A nanobody against a Salipaludibacillus SRPBCC domain protein

The target was a ligand-binding SRPBCC domain-containing protein from Salipaludibacillus.

Target sequence: MFNLTFYYETIIDESLTEVWRFFQSTENLAQMTRLPKIAVLGDSNVYEGAKVHLRLNFLLLNFYWKGTISETVDGVYFIDEGEKLPWPIRSWQHVHTFKALSHNQTQMIDRISVSSFLPSRIMTIGLTMMFSNREKYLHHYFN

Starting nanobody, numbered sequentially along the chain: DVQLVESGGGLVQPGGSLRLSCAASESDKDYFRSAWYRQGPGEQRELVAVIILDDIIYYADSVKGRFTISRDNAKNMVYLLMSNLRPEDTAVYYCNRGPGGPWGQGTQVTVSS

Predicted complex (target, then binder):
């Protein structure tokens, strides 16, 4: 069993209001991920108490992810926490933070606390690739 | 496992001040998010203040301008300085790192004339 705290910073050339609005839908978050393919099953709105139910597709395999948006502070941050997670992941907490650097630039810092059977180096590589791809998507989307 | 202990509560007159402290165990190495919540008589627990990475700070509207959250990472301490206290601030105050807990016993603040 391995524990990891992971941070990723993304700077987006867009206002806090627009970036925040984009992140209030888990459908938008799912579209940023190429592998696994993510389908949102049910309510895609982000609000305190919302249930997040995802299907993760790795080619021929489907995995299911259930979590909850445990807290939302409008325009500042929201937290999602894992409830039922696919092997090898045992626990998951993801804090999404947003800060205006200027009227047209937003800083995002993501903090993930994860426990899994994957060694922390392997998990770090996977998360880095996921967030790097997400960052490229966001730069294109908000261009 | 994170161990958080709140202290500094008490009885105070309206307009008074108190400083609450939240001590974290040495095993708590994650200083990303610290928060204060409160729960008044017959009420739901509510978020009062949050500090993230020492530079992202949120206050509930009911306490904005009167309360100040801060922390000292060297001492593993988080503080809530409460000024110009009102009877409505009467509650048990809790600190934590995440909204799912764990929750300690809290510290009672009573503001009465």
């Amino acid at each position: 069993m391995f524990n990891l705290t992971f941070y990723y910073e993304t700077i987006i050339d867009e206002s806090l209001t627009e970036v925040w609005r984009f992140f209030q839908s888990t459908e938008n978050l799912a579209q940023m991920t190429r592998l696994p393919k993510i389908a949102v099953l049910g309510d895609s709105n982000v609000y305190e108490g919302a249930k997040v139910h995802l299907r993760l597709n790795f080619l021929l395999l489907n995995f299911y992810w259930k979590g909850t948006i445990s807290e939302t502070v409008d325009g500042v941050y929201f937290i999602d926490e894992g409830e039922k997670l696919p092997w090898p992941i045992r626990s998951w907490q993801h804090v999404h933070t947003f800060k205006a650097l200027s009227h047209n630039q937003t800083q995002m810092i993501d903090r993930i606390s994860v426990s899994s059977f994957l060694p922390s180096r392997i998990m770090t590589i996977g998360l880095t690739m996921m967030f790097s791809n997400r960052e490229k998507y966001l730069h294109h989307y908000f261009n | 496992d994170v161990q958080l202990v709140e202290s500094g509560g008490g009885l105070v007159q309206p307009g008074g001040s108190l400083r609450l402290s939240c001590a974290a165990s040495e095993s708590d190495k994650d200083y990303f998010r610290s928060a204060w919540y409160r729960q008044g008589p017959g009420e739901q627990r509510e978020l009062v203040a949050v500090i993230i990475l020492d530079d992202i700070i949120y206050y509930a509207d009911s306490v904005k301008g009167r309360f100040t959250i801060s922390r000292d990472n060297a001492k593993n301490m988080v503080y809530l300085l409460m000024s110009n206290l009102r009877p409505e601030d009467t509650a048990v105050y809790y600190c934590n790192r995440g909204p799912g807990g764990p929750w300690g016993q809290g510290t009672q603040v009573t503001v009465s004339s």

All structures and effects described here were computed rather than measured, and may not reflect real binding.

1. According to the structural model, Tyr58Asn greatly decreased binding to the target. In the starting design, this CDR2 tyrosine rested against the target's Val73. The mutant could not be placed reliably on the target, so there were no new contacts to inspect. A short, polar amide is a poor substitute for an aromatic ring beside a valine, and the loss of that nonpolar cover was a plausible cause.

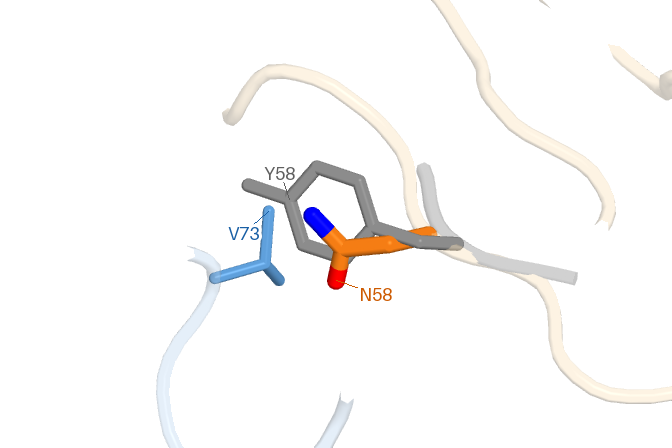
Tyr58Asn near the target's Val73, with the old side chain in gray, the new one in orange and target residues in blue. Only one of the repeated predictions is pictured each time, with dashes for its possible hydrogen bonds; the discussion ignores those that don't recur across predictions.

2. With Asp30Asn in the binder, predicted affinity fell relative to the incumbent, which was still the starting design. Asp30, in CDR1, had formed a salt bridge with the target's Arg111, whereas the mutant had no dependable binding mode. Asparagine keeps nearly the same size and shape but carries no charge, which suggested that the negative charge was what mattered here.

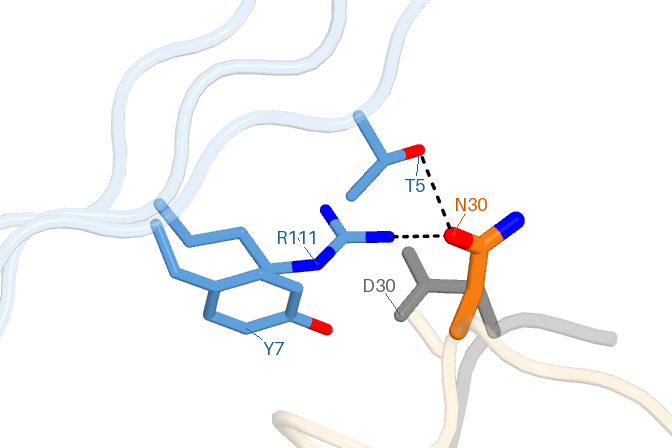
Asp30Asn with the target's Thr5, Tyr7 and Arg111.

3. Asp30Tyr was predicted to be strongly affinity-lowering. This replacement also removed the carboxylate that paired with the target's Arg111, and again the model gave no trustworthy arrangement of the complex. The penalty exceeded that for asparagine, perhaps because a bulky ring had to be accommodated on top of the lost charge.

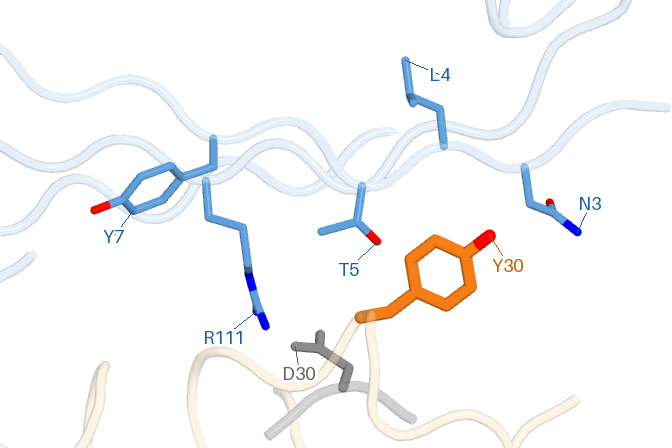
Asp30Tyr with the target's Asn3, Leu4, Thr5, Tyr7 and Arg111.

4. The Ile52Thr mutant's predicted engagement with the target intensified, and it became the incumbent. In CDR2, Ile52 had touched the target's Tyr77 and Thr97; the smaller threonine kept only Tyr77. Nearby, the binder's Phe32 left the target's Tyr7 and gained Tyr77, and the binder's Tyr58 reached the target's Val76, while the salt bridge from the binder's Asp55 to the target's Lys99 disappeared. The benefit may have come from this repacking around Tyr77, since the threonine made no new contact itself.

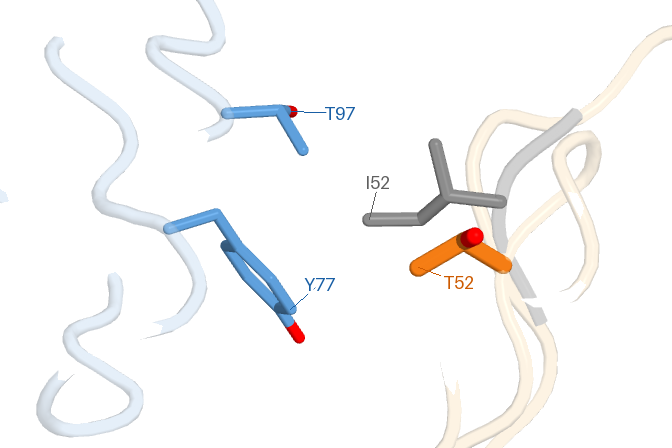
Ile52Thr with the target's Tyr77 and Thr97.

5. In the model, Ile56Arg increased binding, and it was carried forward alongside Thr52. The isoleucine, also in CDR2, had lain against the target's Lys99. Arginine instead made a hydrogen bond to the backbone of the target's Phe98, a strand residue. The binder's framework residue Leu47 also came into contact with the target's Glu71, although the binder's Tyr58 lost Val76. A long side chain tipped with hydrogen-bond donors is well suited to reaching a backbone carbonyl, which probably contributed to the gain.

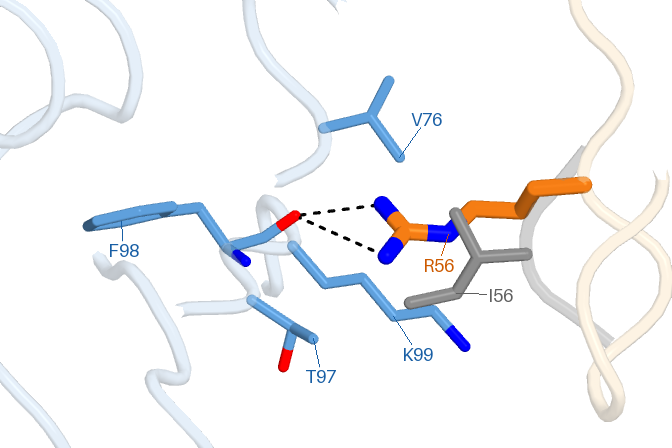
Ile56Arg with the target's Val76, Thr97, Phe98 and Lys99.

6. With Gly100Lys in CDR3, computed affinity roughly matched that of the incumbent, so the glycine stayed. Gly100 had only grazed the target's Glu81. Lysine lay against that glutamate but formed no salt bridge, despite the complementary charge. Meanwhile the binder's Phe32 traded the target's Ile79 for Thr97, and the bridge between the binder's Asp30 and the target's Arg111 was lost. The gains and losses apparently cancelled.

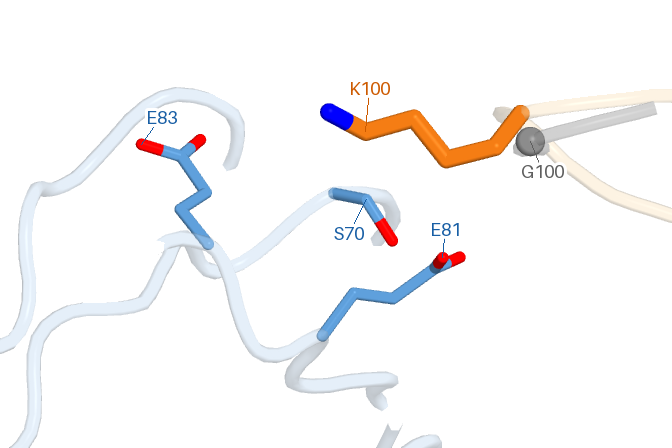
Gly100Lys with the target's Ser70, Glu81 and Glu83.

7. Tyr31Trp came out of the prediction as affinity-lowering. This CDR1 tyrosine had only brushed the target's Arg111, and tryptophan found no consistent partner at all. The neighbouring binder residue, Asp30, also lost its salt bridge to Arg111. The larger ring may have disturbed the loop while offering nothing in return, so even a residue with little direct contact was not free to change.

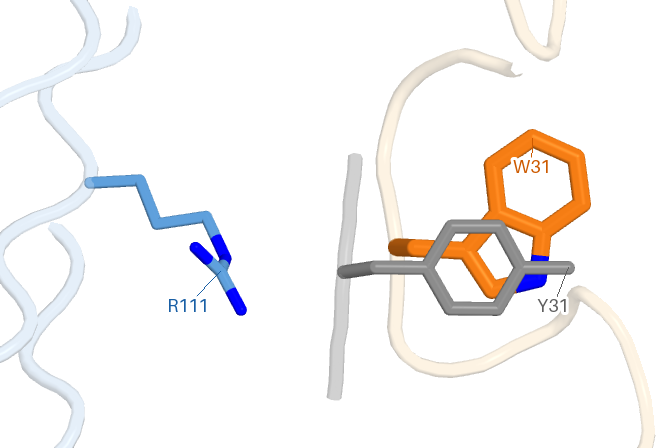
Tyr31Trp with the target's Arg111.

8. The Arg33Tyr mutant's modelled engagement with the target faded sharply. Arg33, in CDR1, had formed a salt bridge with the target's Glu71, and with tyrosine in its place the binder had no well-defined position. A phenol can donate a hydrogen bond but cannot balance a carboxylate's charge, and its rigid ring cannot follow the path of an arginine. Either shortcoming could have been responsible.

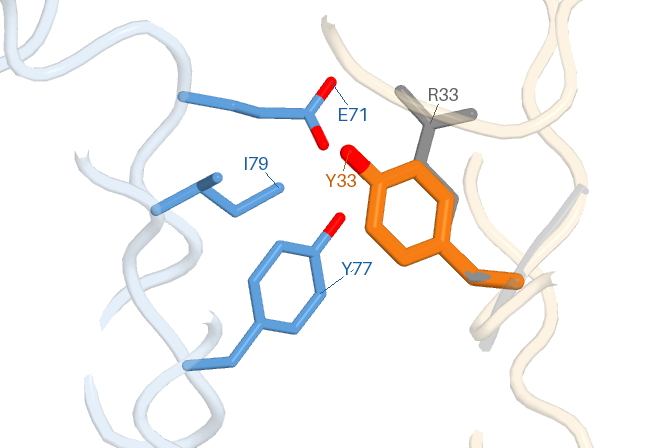
Arg33Tyr, laid onto the earlier design's pose, with the target's Glu71, Tyr77 and Ile79.

9. According to the model, Arg33Gln greatly decreased binding as well. The salt bridge to the target's Glu71 was again forfeited, and no credible complex emerged. Glutamine is flexible and polar, so ring bulk could not explain this result. Taken together, the replacements at position 33 pointed to a need for arginine's positive charge, its reach, or both.

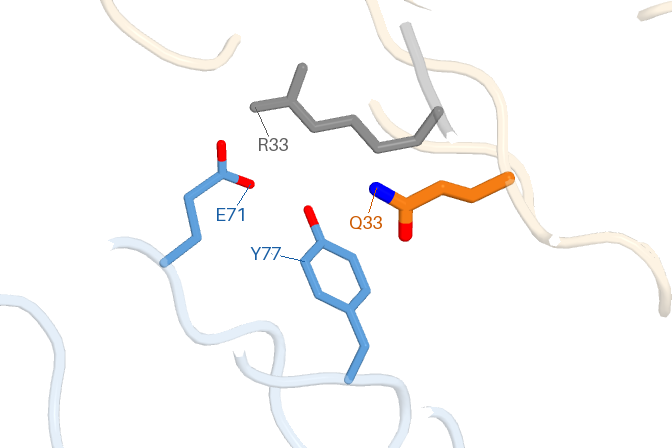
Arg33Gln with the target's Glu71 and Tyr77.

10. With Asp30Arg in the binder, predicted affinity dropped below that of the incumbent. There, Asp30 made a hydrogen bond to the target's Thr5, as well as a salt bridge and a backbone hydrogen bond to the target's Arg111. Arginine retained only the backbone bond and put a positive charge near another. As with asparagine and tyrosine, the missing carboxylate was the simplest explanation, though the contacts did not show why reversing the charge cost less than introducing tyrosine had in the starting design.

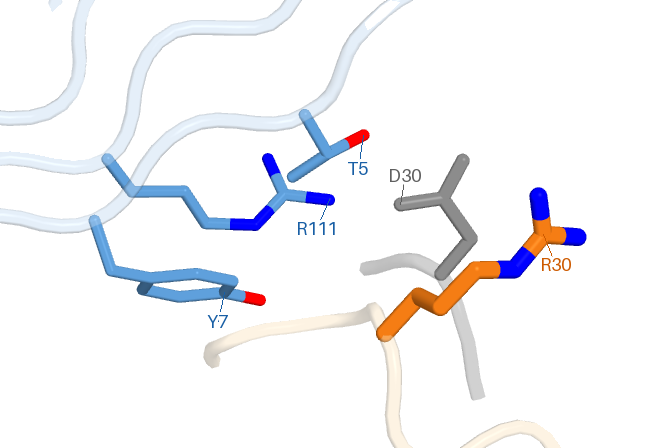
Asp30Arg with the target's Thr5, Tyr7 and Arg111.

11. Phe32Met was computed to be strongly affinity-lowering. In the incumbent, this CDR1 phenylalanine sat on a hydrophobic patch formed by the target's Tyr77, Ile79 and Val95. The methionine mutant settled into no convincing orientation. Hydrophobicity alone was apparently insufficient: a flexible, narrow chain probably could not cover these strand residues as a flat ring did.

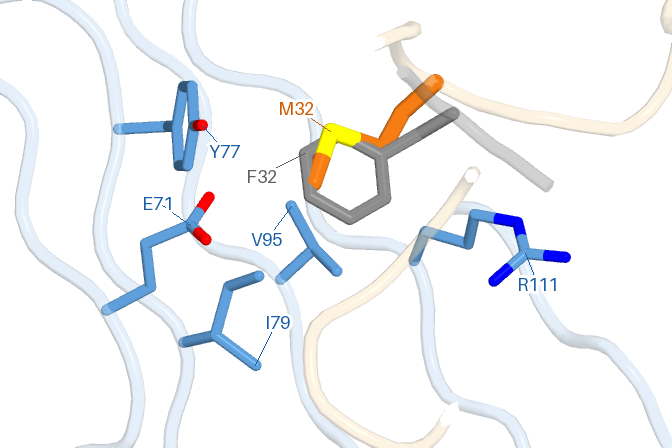
Phe32Met with the target's Glu71, Tyr77, Ile79, Val95 and Arg111.

12. The Arg56Asn mutant's predicted engagement with the target weakened. Asparagine still made a hydrogen bond to the backbone of the target's Phe98, so that bond alone did not account for arginine's advantage. The binder's Arg33 gained contact with the target's Tyr77, but the binder's Val50 lost it, and the binder's Leu47 and Asp30 gave up their interactions with the target's Glu71 and Arg111, respectively. Perhaps the shorter side chain could reach the backbone only at the expense of the fit elsewhere.

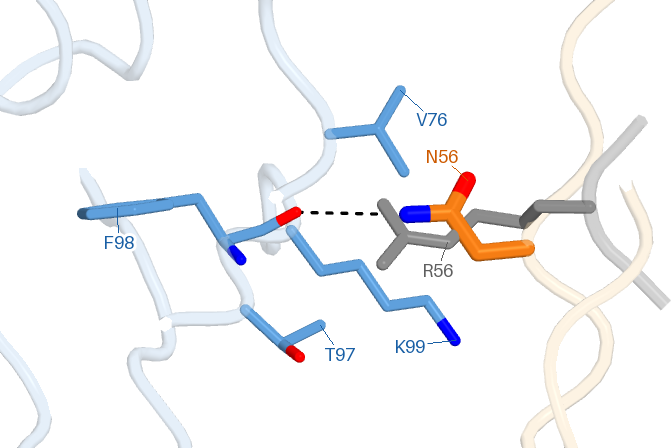
Arg56Asn with the target's Val76, Thr97, Phe98 and Lys99.

13. In the structural model, Phe32Trp decreased binding. Tryptophan preserved the contacts with the target's Tyr77, Ile79 and Val95 and even extended to Arg111, so the contacts offered no obvious reason for the decline. The indole may have fitted less comfortably in a space suited to phenylalanine. Touching more of the target did not in itself make a better design.

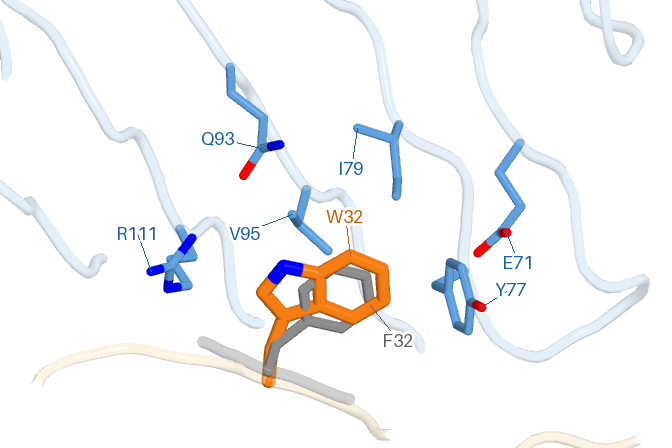
Phe32Trp with the target's Glu71, Tyr77, Ile79, Gln93, Val95 and Arg111.

14. With Phe32Tyr, computed affinity fell far below that of the incumbent. Tyrosine kept the target's Tyr77 and Val95 but lost Ile79, and the binder shifted on the target. The binder's Asp30 parted from the target's Arg111, and its Tyr37 and Leu47 lost their hydrogen bond and packing, respectively, with the target's Glu71. The binder's Thr52 gained firmer contact with Tyr77, while its Arg56 found a hydrogen bond to the target's Gln107 but came close to the like charge of Lys99. The added hydroxyl was presumably hard to accommodate on this nonpolar patch.

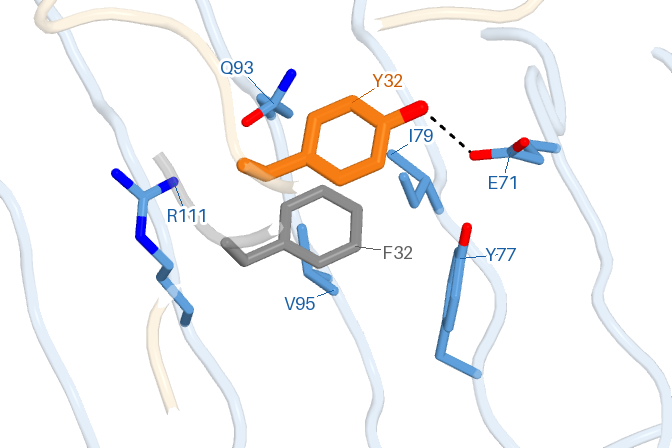
Phe32Tyr with the target's Glu71, Tyr77, Ile79, Gln93, Val95 and Arg111.

15. Phe32Ser was likewise predicted to be strongly affinity-lowering. Serine abandoned the target's Tyr77, Ile79 and Val95 and touched only Gln93, and the binder again moved. In CDR2, Thr52, Leu53 and Asp54 settled against the target's Tyr77, Arg111 and Ile109, respectively, but the binder's Asp30 lost its salt bridge and its Leu47 left the target's Glu71. With smaller, larger, more flexible and more polar replacements all faring worse, the patch seemed to select for both the shape and the nonpolar character of phenylalanine.

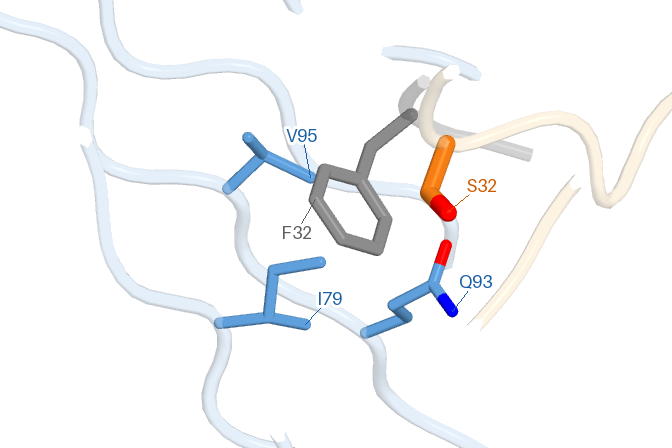
Phe32Ser, with the old binder laid onto the new pose, and the target's Ile79, Gln93 and Val95.

16. The Val50Trp mutant's modelled engagement with the target fell away steeply. Val50, in CDR2, had nestled against the target's Tyr77, and the tryptophan version could not be positioned with any certainty. The binder's Phe32 also leaned on that tyrosine, with Thr52 close by, so there was probably too little room for an indole.

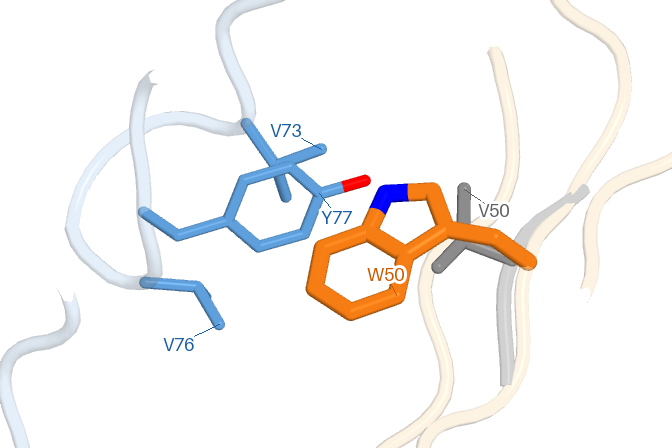
Val50Trp, laid onto the earlier design's pose, with the target's Val73, Val76 and Tyr77.

17. According to the model, Thr52Leu increased binding, and the mutant became the incumbent. With Arg56 present, Thr52 had made only glancing contact with the target's Tyr77. Leucine sat properly against it, and the binder's Tyr58 regained the target's Val76. Greater nonpolar reach probably helped, but hydrophobicity could not be the whole explanation, since threonine had earlier improved on isoleucine. Leucine branches farther from the backbone than either, and that shape may have let it meet the ring without hindering its neighbours.

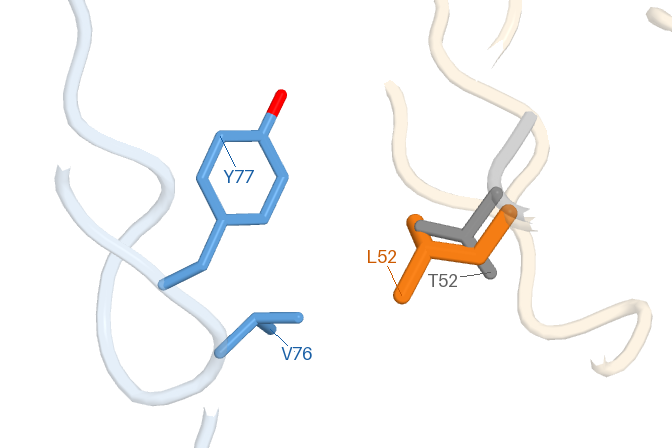
Thr52Leu with the target's Val76 and Tyr77.

The best design overall was Ile52Leu/Ile56Arg relative to the starting nanobody. It was predicted to bind far better than the start, although its modelled interface was only moderately certain.

Final sequence: DVQLVESGGGLVQPGGSLRLSCAASESDKDYFRSAWYRQGPGEQRELVAVILLDDRIYYADSVKGRFTISRDNAKNMVYLLMSNLRPEDTAVYYCNRGPGGPWGQGTQVTVSS

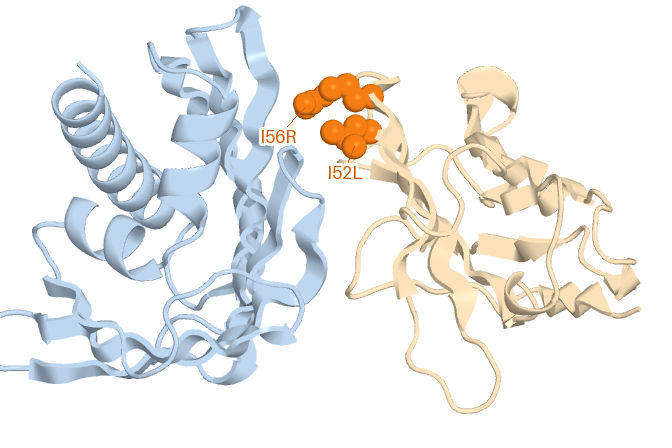
The final complex, with the target in pale blue, the binder in pale orange and the side chains that differ from the start as orange spheres.

The predictions favored a binder that covered the nonpolar face of the target's strands and paired with the charges around it. At the centre, they favored phenylalanine at binder position 32, on the target's Tyr77, Ile79 and Val95, with a compact valine at 50 and leucine at 52 also against Tyr77. Tyrosine at 58 covered the target's Val73 and Val76.

Around that core, the model preferred aspartate at binder position 30 for the target's Arg111, arginine at 33 for its Glu71, and a long hydrogen-bond donor, arginine, at 56 for the Phe98 backbone, where it also lay against Lys99. The binder's Tyr37, Leu47 and Pro99 contacted Glu71 too, with the proline extending to the target's Ser70 and Ile79, but these positions were never varied.

The predictions argued against removing the charge at binder position 30 or 33, changing the ring at 32, introducing tryptophan at 31 or 50, or shortening 56 or 58 to asparagine. Lysine at 100 brought no net benefit. The favored replacements were both in CDR2 and left the charge pairs and aromatic anchor of CDR1 in place.